Building a binder against an exposed strand of a Rieske domain

How do you hold on to a surface that is part bare backbone, part grease and part polar loop? That is the problem posed by our target, a Rieske domain-containing protein from Thioflexithrix psekupsensis. Every structure and every binding outcome here is computed, not measured, and any of them may be mistaken.

The target chain reads: MTQLDTDWLPLAELYQIPEQGCLFILVNDDLLLVGREGENVHCFEAKCPHLGYSLELGQVNGDSITCPFHKYRFSLKDGHCRNAICDNLTRYEVKIENQHAFVKFNR

The starting binder, a 75-residue minibinder, reads: QILAEIKFKGKIYRLTRGITGKIIIIMVDSPIDSDEVELFKLLLKEGKKIAKELGIPPNIIIPRMPKSEYEKKYQ

Backbone model:
């Protein structure tokens, strides 16, 4: 691949990403969460945007994760809050090559 | 390659070396019950310890699934 893909972090093969639930991925000090819907893969910062608490303690329910502090529930498909007016999860760009998922992680 | 084994509530979880090109990833060999927060913290801590011992950045992957799905598949 070309120089344009130099910042892509390999995550996992598609079969390793649960369609019910998610992967939690630590990259240095940054915790990411990865959801999958069929061949679509979505990656978010594991941080509740309300007060910045980590979602590592969050309840995973099918295709959503609930922050334990104020019970904001976020979709693992699009990062949107489903039960309140709240900012979305920070989303990272994902690509799929040869059944492998990669995330563009610049920070 | 198995880097460590963690026994938790009668089940063994293995931290393994993942192969994703030239980047070394430490991956747990099976999903965990997402309600087992203490297990998640333990696995993350052990993964960080292993990364330090190997002199690599801590790139650690832990699959979590809802309790109901975990129980159907792994219990």
């Amino acid at each position: 691949m070309t120089q344009l893909d130099t910042d892509w972090l390999p995550l996992a093969e598609l079969y390793q990403i649960p369609e019910q639930g998610c992967l939690f991925i630590l990259v240095n000090d940054d915790l990411l969460l990865v959801g999958r819907e069929g061949e679509n893969v979505h990656c978010f910062e594991a941080k509740c945007p309300h007060l910045g608490y980590s979602l590592e303690l969050g309840q995973v329910n099918g295709d959503s994760i609930t922050c334990p502090f104020h019970k904001y529930r976020f979709s693992l498909k699009d990062g949107h809050c489903r039960n309140a007016i709240c900012d979305n999860l920070t989303r990272y760009e994902v690509k799929i090559e040869n059944q492998h998922a990669f995330v563009k992680f610049n920070r | 390659q198995i880097l460590a084994e963690i026994k938790f509530k009668g089940k063994i979880y293995r931290l393994t070396r993942g192969i994703t090109g030239k980047i070394i990833i430490i991956m747990v060999d099976s999903p965990i019950d997402s309600d087992e927060v203490e297990l998640f913290k333990l696995l993350l801590k052990e993964g960080k310890k292993i990364a330090k011992e190997l002199g690599i950045p801590p790139n650690i992957i832990i699959p979590r699934m809802p309790k109901s799905e975990y129980e159907k598949k792994y219990q």

At this site a target strand, Cys22 to Val27, offers backbone groups that want hydrogen-bond partners, alongside the hydrophobic side chains of Leu23, Phe24, Ile25 and Leu26. Around it lie Pro10, Gln16, Pro18 and a stretch from Leu55 to Gly62 that includes the acidic Glu56.

The binder lays its fourth strand, Ile60 to Arg64, along that target strand. Ile60, Ile62 and Arg64 make backbone hydrogen bonds to Leu26, Phe24 and Cys22. The binder's first helix brings Phe40, Leu44 and Lys48 over Phe24, Glu56 and Leu26. This design is our first baseline, and each mutant is compared with the baseline of its moment.

We begin on the binder's fourth strand, with Arg64 to Glu. Introducing this substitution is predicted to lower binding to the target sharply, so the baseline stays. Arg64 packs on target Phe24, and its side chain hydrogen-bonds to the backbone of Glu56 and Gly58. With Glu there, the modelled complex no longer settles into a dependable arrangement. A likely reason is charge: the substitution puts an acid close to the target's own Glu56.

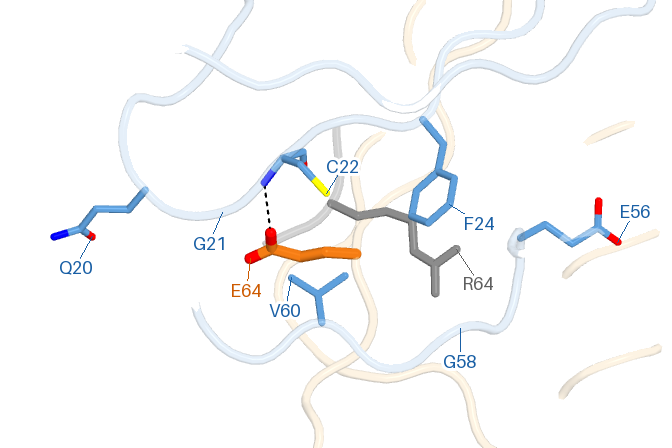
Arg64 to Glu on the binder, near target residues Cys22, Phe24, Glu56 and Gly58, with the old side chain gray, the new one orange and the target blue. Throughout, dashed lines are the polar contacts of just the one model drawn; the text follows the consensus of the predictions, so the two can differ.

Next, on the first helix, Leu44 to Ile. Carrying it, the binder is predicted to form an interaction with the target that matches the baseline's, and the baseline is kept. Leu44 packs on target Leu26, and so does Ile44. The two side chains have the same size and the same greasy character, which probably explains the tie.

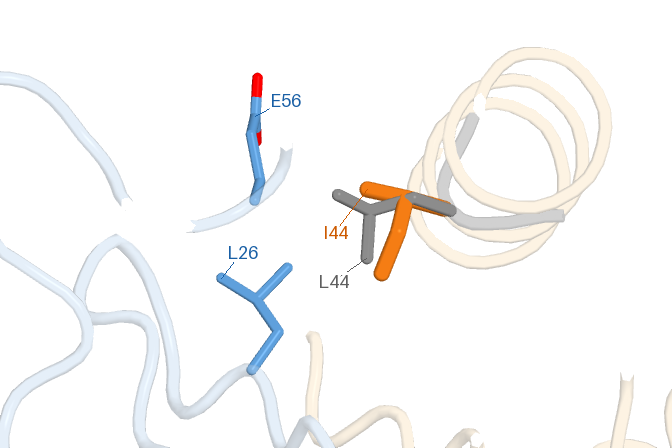
Leu44 to Ile on the binder, with target residues Leu26 and Glu56.

Back on the fourth strand, Pro63 to Ser. This substitution is predicted to impair binding, and by a wide margin, so we don't carry it forward. Pro63 packs on target Leu23. The Ser63 mutant gives no trustworthy placement, so its contacts can't be read. My inference is that a small polar side chain is a poor replacement beside a leucine.

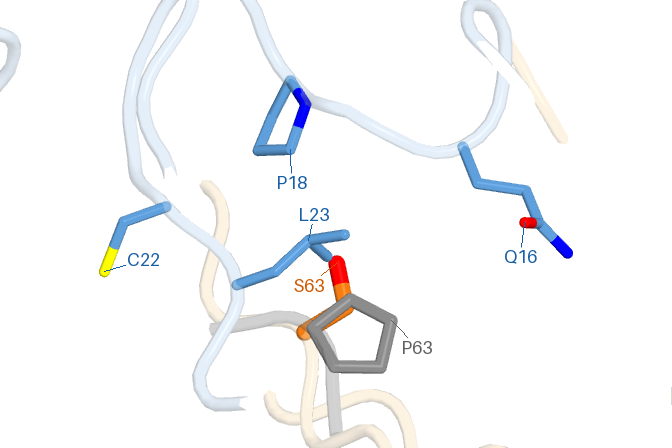
Pro63 to Ser on the binder, with target residues Leu23, Pro18, Cys22 and Gln16.

Now the helix again, Phe40 to Leu. Flag on this one: a predicted loss of affinity, plain rather than dramatic, and the baseline stands. Both Phe40 and Leu40 pack on target Phe24 and Glu56. What shifts is the neighbor, Leu44, which leaves Leu26 and packs on Glu56 instead. Leucine is smaller than phenylalanine and has no ring, so it may simply fill this spot less well.

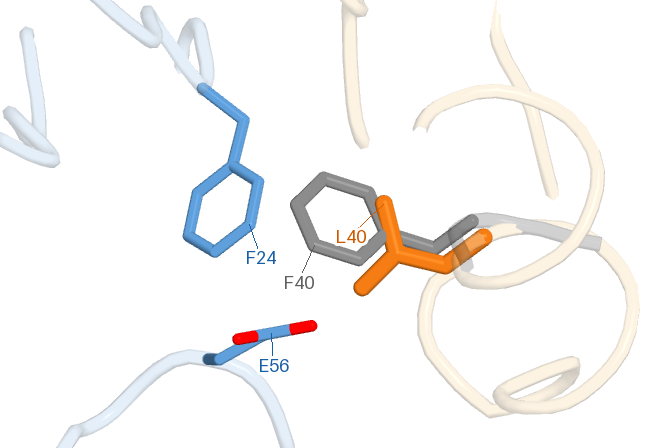
Phe40 to Leu on the binder, against target residues Phe24 and Glu56.

A triple mutant follows: Leu44 to Lys, Ile60 to Phe and Ile61 to Val. If these go ahead together, the baseline is expected to remain the better binder, by a plain margin. In the baseline, Leu44 and Ile60 both pack on target Leu26, while Ile61 packs on Leu23 and Ile25. The mutant's pose is too uncertain to show what replaces those contacts. Putting a charge at 44, facing a leucine, may hurt, but the three changes can't be separated.

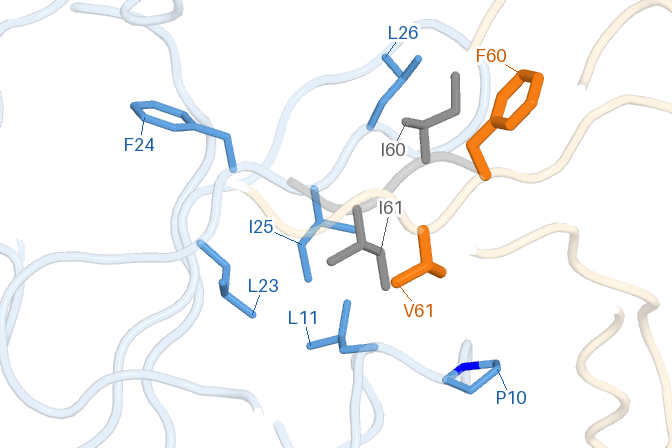
Ile61 to Val and Ile60 to Phe on the binder, with target residues Leu23, Ile25 and Leu26 among those drawn.

Another triple: Pro57 to Phe, Ile60 to Met and Pro63 to Ile. For this set, the model expects binding to fall a long way, and the baseline is unchanged. Pro57, in a loop, only grazes target Asn28; Ile60 packs on Leu26 and Pro63 on Leu23. Once more the predicted complex is unreliable. All three newcomers are hydrophobic, so loss of greasiness is not the obvious culprit, and nothing here tells us which substitution does the damage.

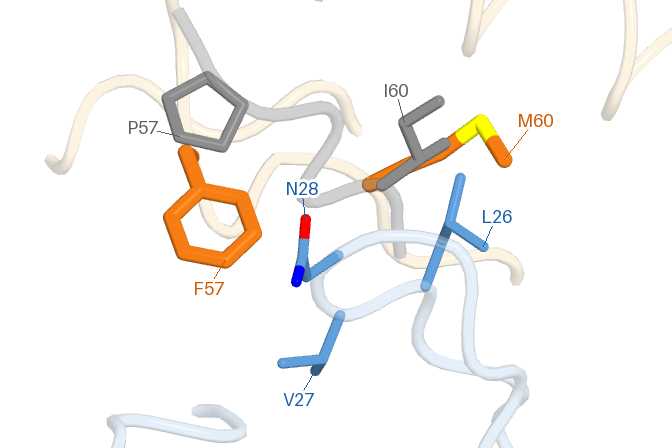
Ile60 to Met and Pro57 to Phe on the binder, with target residues Leu26, Val27 and Asn28.

We return to position 40, this time with Phe40 to Met. Introducing it is predicted to raise binding to the target, and this mutant becomes the new baseline. Met40 packs on target Phe24 and Glu56, as Phe40 did, and Leu44 again moves from Leu26 to Glu56. Those are the very contacts the Leu40 mutant showed, so they don't explain why methionine fares better than leucine.

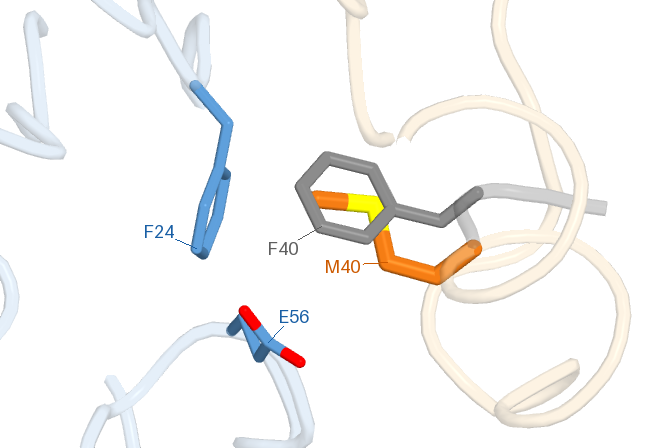
Phe40 to Met on the binder, against target residues Phe24 and Glu56.

In the loop after the fourth strand, we try Pro66 to Leu. Carrying it, the binder is predicted to form a far weaker interaction than the baseline's, so it is dropped. Pro66 packs on target Gly21, Val60 and Asn61; Leu66 packs on Gln20, Asn61 and Gly62. Meanwhile the side chain of binder Ser34 loses its hydrogen bond to the backbone of Val60. The larger leucine may be disturbing this edge of the interface.

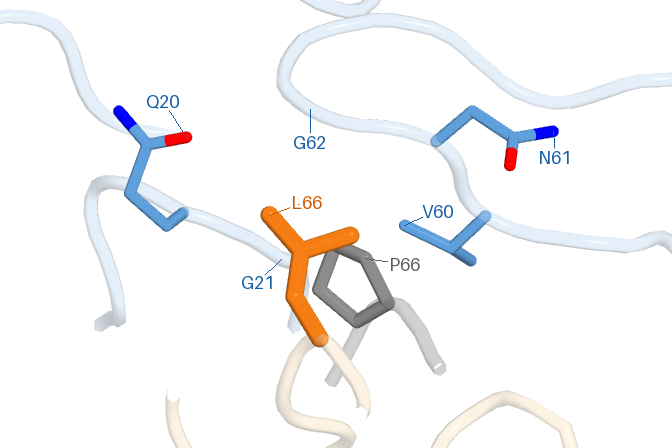
Pro66 to Leu on the binder, with target residues Gln20, Gly21, Val60, Asn61 and Gly62.

On the fourth strand, Ile61 to Leu. This substitution is predicted to improve binding, and we carry it forward. The side chain packs on target Leu23 and Ile25 before and after. Elsewhere, binder Leu44 packs on Leu26 again, and Pro63 adds packing on Pro18. Leucine and isoleucine are equally greasy and equally large, so I infer that shape makes the difference.

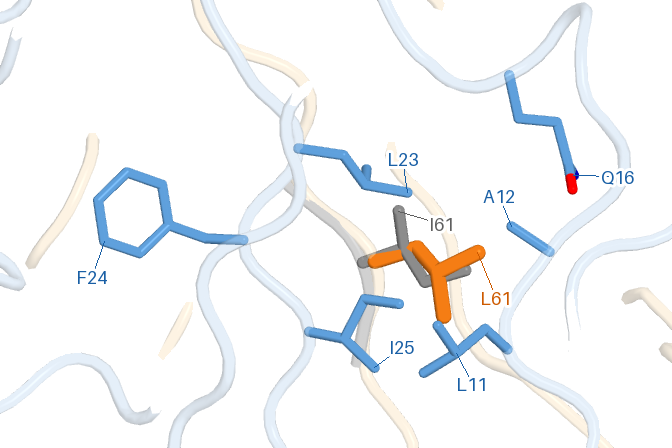
Ile61 to Leu on the binder, with target residues Leu23 and Ile25 among those drawn.

The next mutant combines Met27 to Ile, Ile60 to Val and Leu61 to Ile, the last undoing the previous step. Flag on the trio: a predicted affinity loss, and a large one. The baseline keeps Leu61. Position 27 only brushes target Gln16 either way, Val60 keeps both the backbone hydrogen bond and the packing on Leu26, and Ile61 still packs on Leu23 and Ile25. Pro63 does lose Pro18. That seems too little to account for so large a drop, and no single change can be blamed.

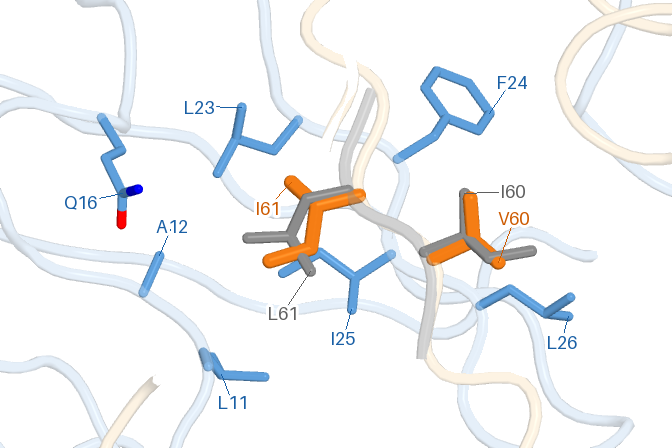
Leu61 to Ile and Ile60 to Val on the binder, with target residues Leu23, Ile25 and Leu26 among those drawn.

Further along the helix, Lys48 to Ile. If this goes ahead, the baseline is expected to be much the better binder, so Lys48 stays. Both side chains pack on target Leu26. The losses lie elsewhere: Ser34 comes away from Val60, Met40 from Glu56 and Glu69 from Gln20. Removing the positive charge may matter, though the local contact gives no sign of it.

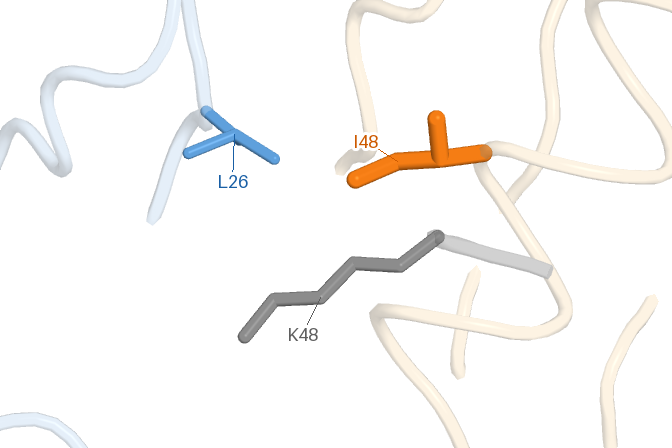
Lys48 to Ile on the binder, beside target residue Leu26.

Just past the fourth strand, Met65 to Ile. For this substitution, the model expects binding to rise, and the mutant is the new baseline. Met65 makes only marginal contact with target Gln20 and Gly21, whereas Ile65 packs on Pro18. One hydrophobic side chain replaces another, and the firmer greasy contact is the likely gain.

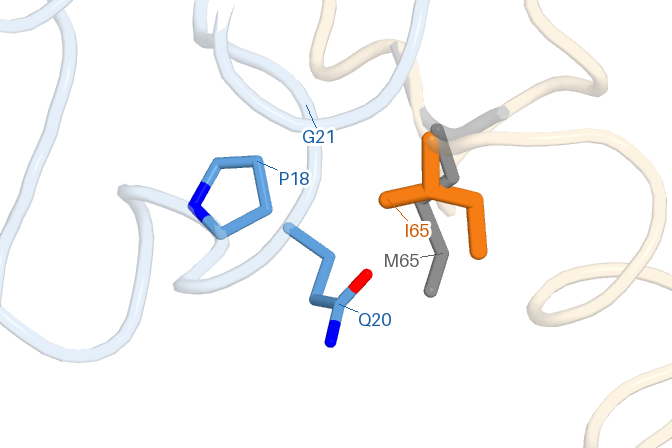
Met65 to Ile on the binder, with target residues Pro18, Gln20 and Gly21.

Three substitutions now arrive together: Thr20 to His, Glu38 to Asp and Met40 to Phe. Introducing them is predicted to raise binding to the target, and all three are carried forward. Thr20 had only loose contact around Pro10; His20 packs on target Pro10, Ala12 and His100 and hydrogen-bonds to Gln16. Position 38 has no steady target contact with either acid. Phe40 packs on Phe24 and Glu56, where Met40 had packed on Phe24 alone. There are costs too: Ser34 and Asp35 lose hydrogen bonds to the Val60 backbone and to Gln59, and Lys41 leaves Leu57. Histidine, both aromatic and polar, suits this mixed patch, but the predicted gain belongs to the set.

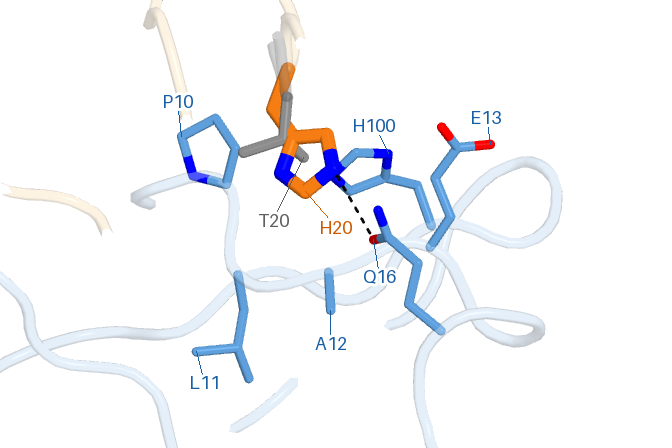
Thr20 to His on the binder, with target residues Pro10, Ala12, Gln16 and His100 among those drawn.

From there, His20 to Glu, Leu61 to Ile and Pro63 to Val. Carrying these, the binder is predicted to interact far more weakly than the baseline, which stays put. At stake are the contacts of His20 just described, Leu61's packing on Leu23 and Ile25, and Pro63's on Pro18 and Leu23. The model finds no convincing arrangement for the mutant. Glutamate lacks histidine's aromatic ring, which may contribute, but the share of each change is unknown.

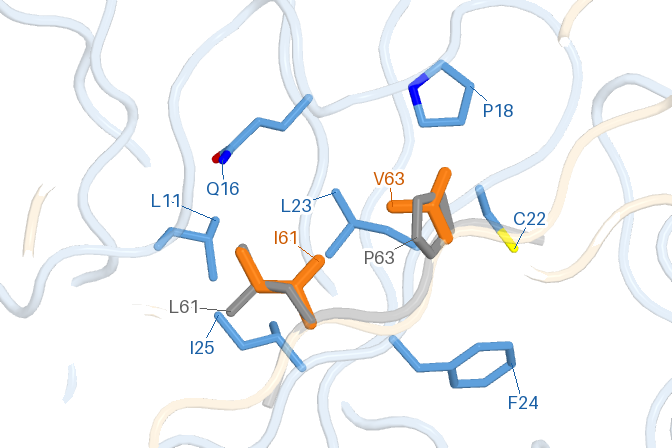
Leu61 to Ile and Pro63 to Val on the binder, with target residues Pro18, Leu23 and Ile25 among those drawn.

A more polar trio: Phe40 to Lys, Leu61 to Glu and Arg64 to Lys. Together they are predicted to impair binding severely, and the baseline holds. Phe40 and Leu61 sit against greasy target side chains, Phe24 for one and Leu23 and Ile25 for the other. Arg64 reaches the backbone of Glu56 and Gly58. The mutant's docking can't be trusted in detail. Two charges placed against hydrophobic surface are a plausible cause, with Lys64's part unresolved.

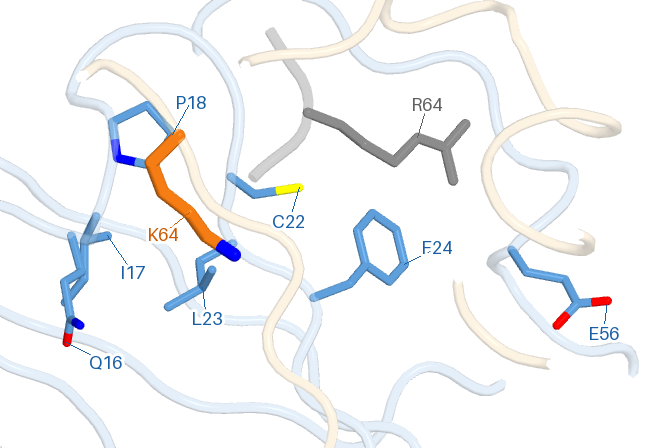
Arg64 to Lys on the binder, the mutant laid onto the earlier design's pose, with target residues Cys22, Phe24 and Glu56 among those drawn.

In the middle of the fourth strand, Ile62 to Phe. Flag: a predicted affinity loss, again large, so Ile62 remains. The backbone hydrogen bond to target Phe24 survives, Phe62 adds packing on Phe24, and Lys41 packs on Leu57. On contacts alone this looks like a gain, so they don't explain the result. The bulk of the ring may carry a cost that they don't show.

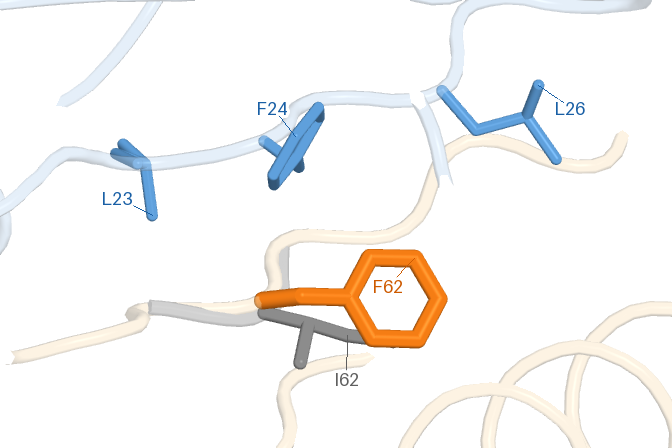
Ile62 to Phe on the binder, with target residues Leu23, Phe24 and Leu26.

In the loop before that strand, Pro58 to Ala. If this goes ahead, the baseline is expected to be matched, no more, so Pro58 is kept. Pro58 packs on target Asn28 and shares a backbone hydrogen bond with it; Ala58 makes only slight contact there. His20 also loses Ala12 and its hydrogen bond to Gln16. In return, the side chains of Ser34 and Asn59 hydrogen-bond to the backbone of Val60 and Pro10, and Lys41 packs on Leu57. Gains and losses may roughly cancel.

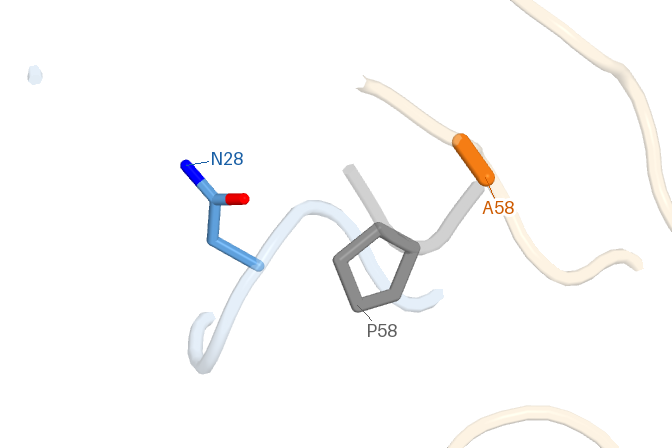
Pro58 to Ala on the binder, beside target residue Asn28.

Position 40 once more, with Phe40 to Asn. For this one, the model expects binding to fall, by a plain margin, and Phe40 stays. Asn40's side chain hydrogen-bonds to the backbone of target Glu56, but the packing on Phe24 is gone. Arg64 gives up its own hydrogen bond to Glu56, and Leu44 trades Leu26 for Leu31 and Glu56, while Lys41 gains Leu57. A small polar side chain probably can't repay the lost hydrophobic contact.

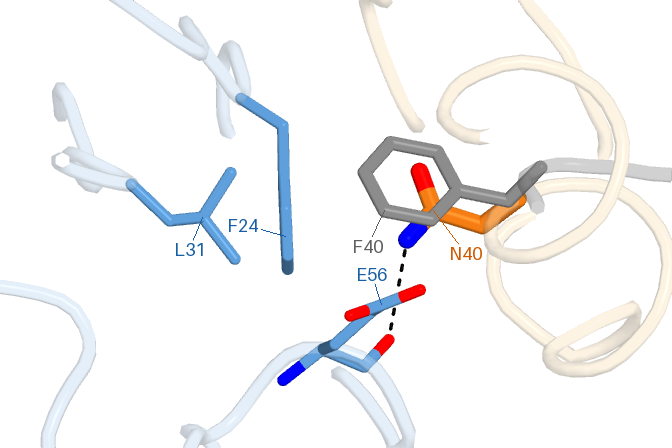
Phe40 to Asn on the binder, with target residues Phe24, Leu31 and Glu56.

And at the loop, Pro58 to Gly. Introducing it is predicted to lower binding to the target sharply, so the baseline is unchanged. Gly58 barely meets Leu26, Val27 and Asn28, and the firm contact with Asn28 is lost. Yet Ala58 lost that too and held level. Here His20 swaps Ala12 for Glu13, Leu61 gains Ala12 and Ser34 regains the Val60 backbone. The contacts don't explain the gap; glycine's extra flexibility is one possibility.

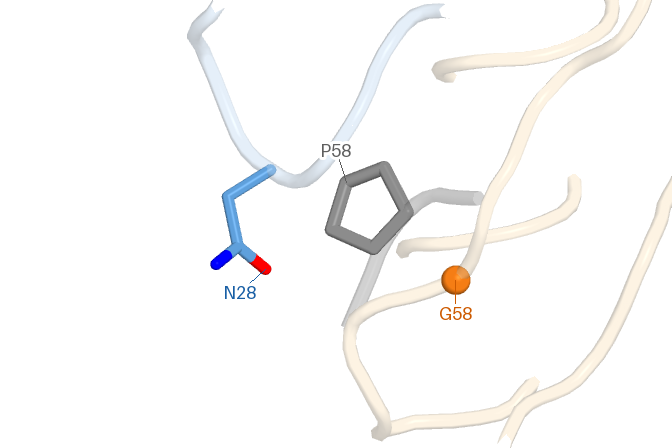
Pro58 to Gly on the binder, beside target residue Asn28.

So the best design is the mutant that brought in His20, Asp38 and Phe40, built on Leu61 and Ile65. Position 40 has come full circle to the starting phenylalanine, leaving four differences from the start. It is predicted to bind far better than the starting binder.

The best binder reads: QILAEIKFKGKIYRLTRGIHGKIIIIMVDSPIDSDEVDLFKLLLKEGKKIAKELGIPPNILIPRIPKSEYEKKYQ

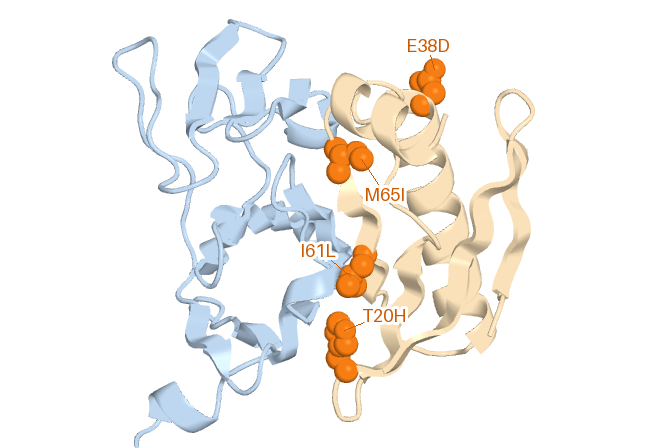
The whole complex, target pale blue and binder pale orange, with the side chains that differ from the start shown as orange spheres.

What, then, does this target want? The predictions favor a binder strand whose backbone pairs with target Cys22, Phe24 and Leu26, with fitted hydrophobic side chains along it. At 61, leucine is preferred to isoleucine when tested alone. At 62, keep isoleucine and avoid phenylalanine. At 63, keep proline: serine fares badly alone, while isoleucine and valine were tried only in company. Position 60 was never tested alone, so isoleucine is simply the safe choice.

At 64, keep arginine, which serves both Phe24 and the backbone near Glu56. Glutamate is clearly disfavored; lysine is unproven. Just beyond, isoleucine at 65 suits Pro18, and proline at 66 is preferred to leucine.

On the helix, position 40 wants a sizeable hydrophobic side chain against Phe24. Methionine came out ahead of phenylalanine when tested alone, phenylalanine returned only as part of a set, and leucine and asparagine do worse than phenylalanine. Position 44 accepts leucine or isoleucine, and 48 should stay lysine. At 20, histidine fits the mixed patch of Pro10, Ala12, Gln16 and His100, though its benefit was never isolated. At 58, proline or alanine will serve, but not glycine.

Above all, be wary of placing charge against the greasy strand, and don't assume that an added contact means a stronger predicted interaction.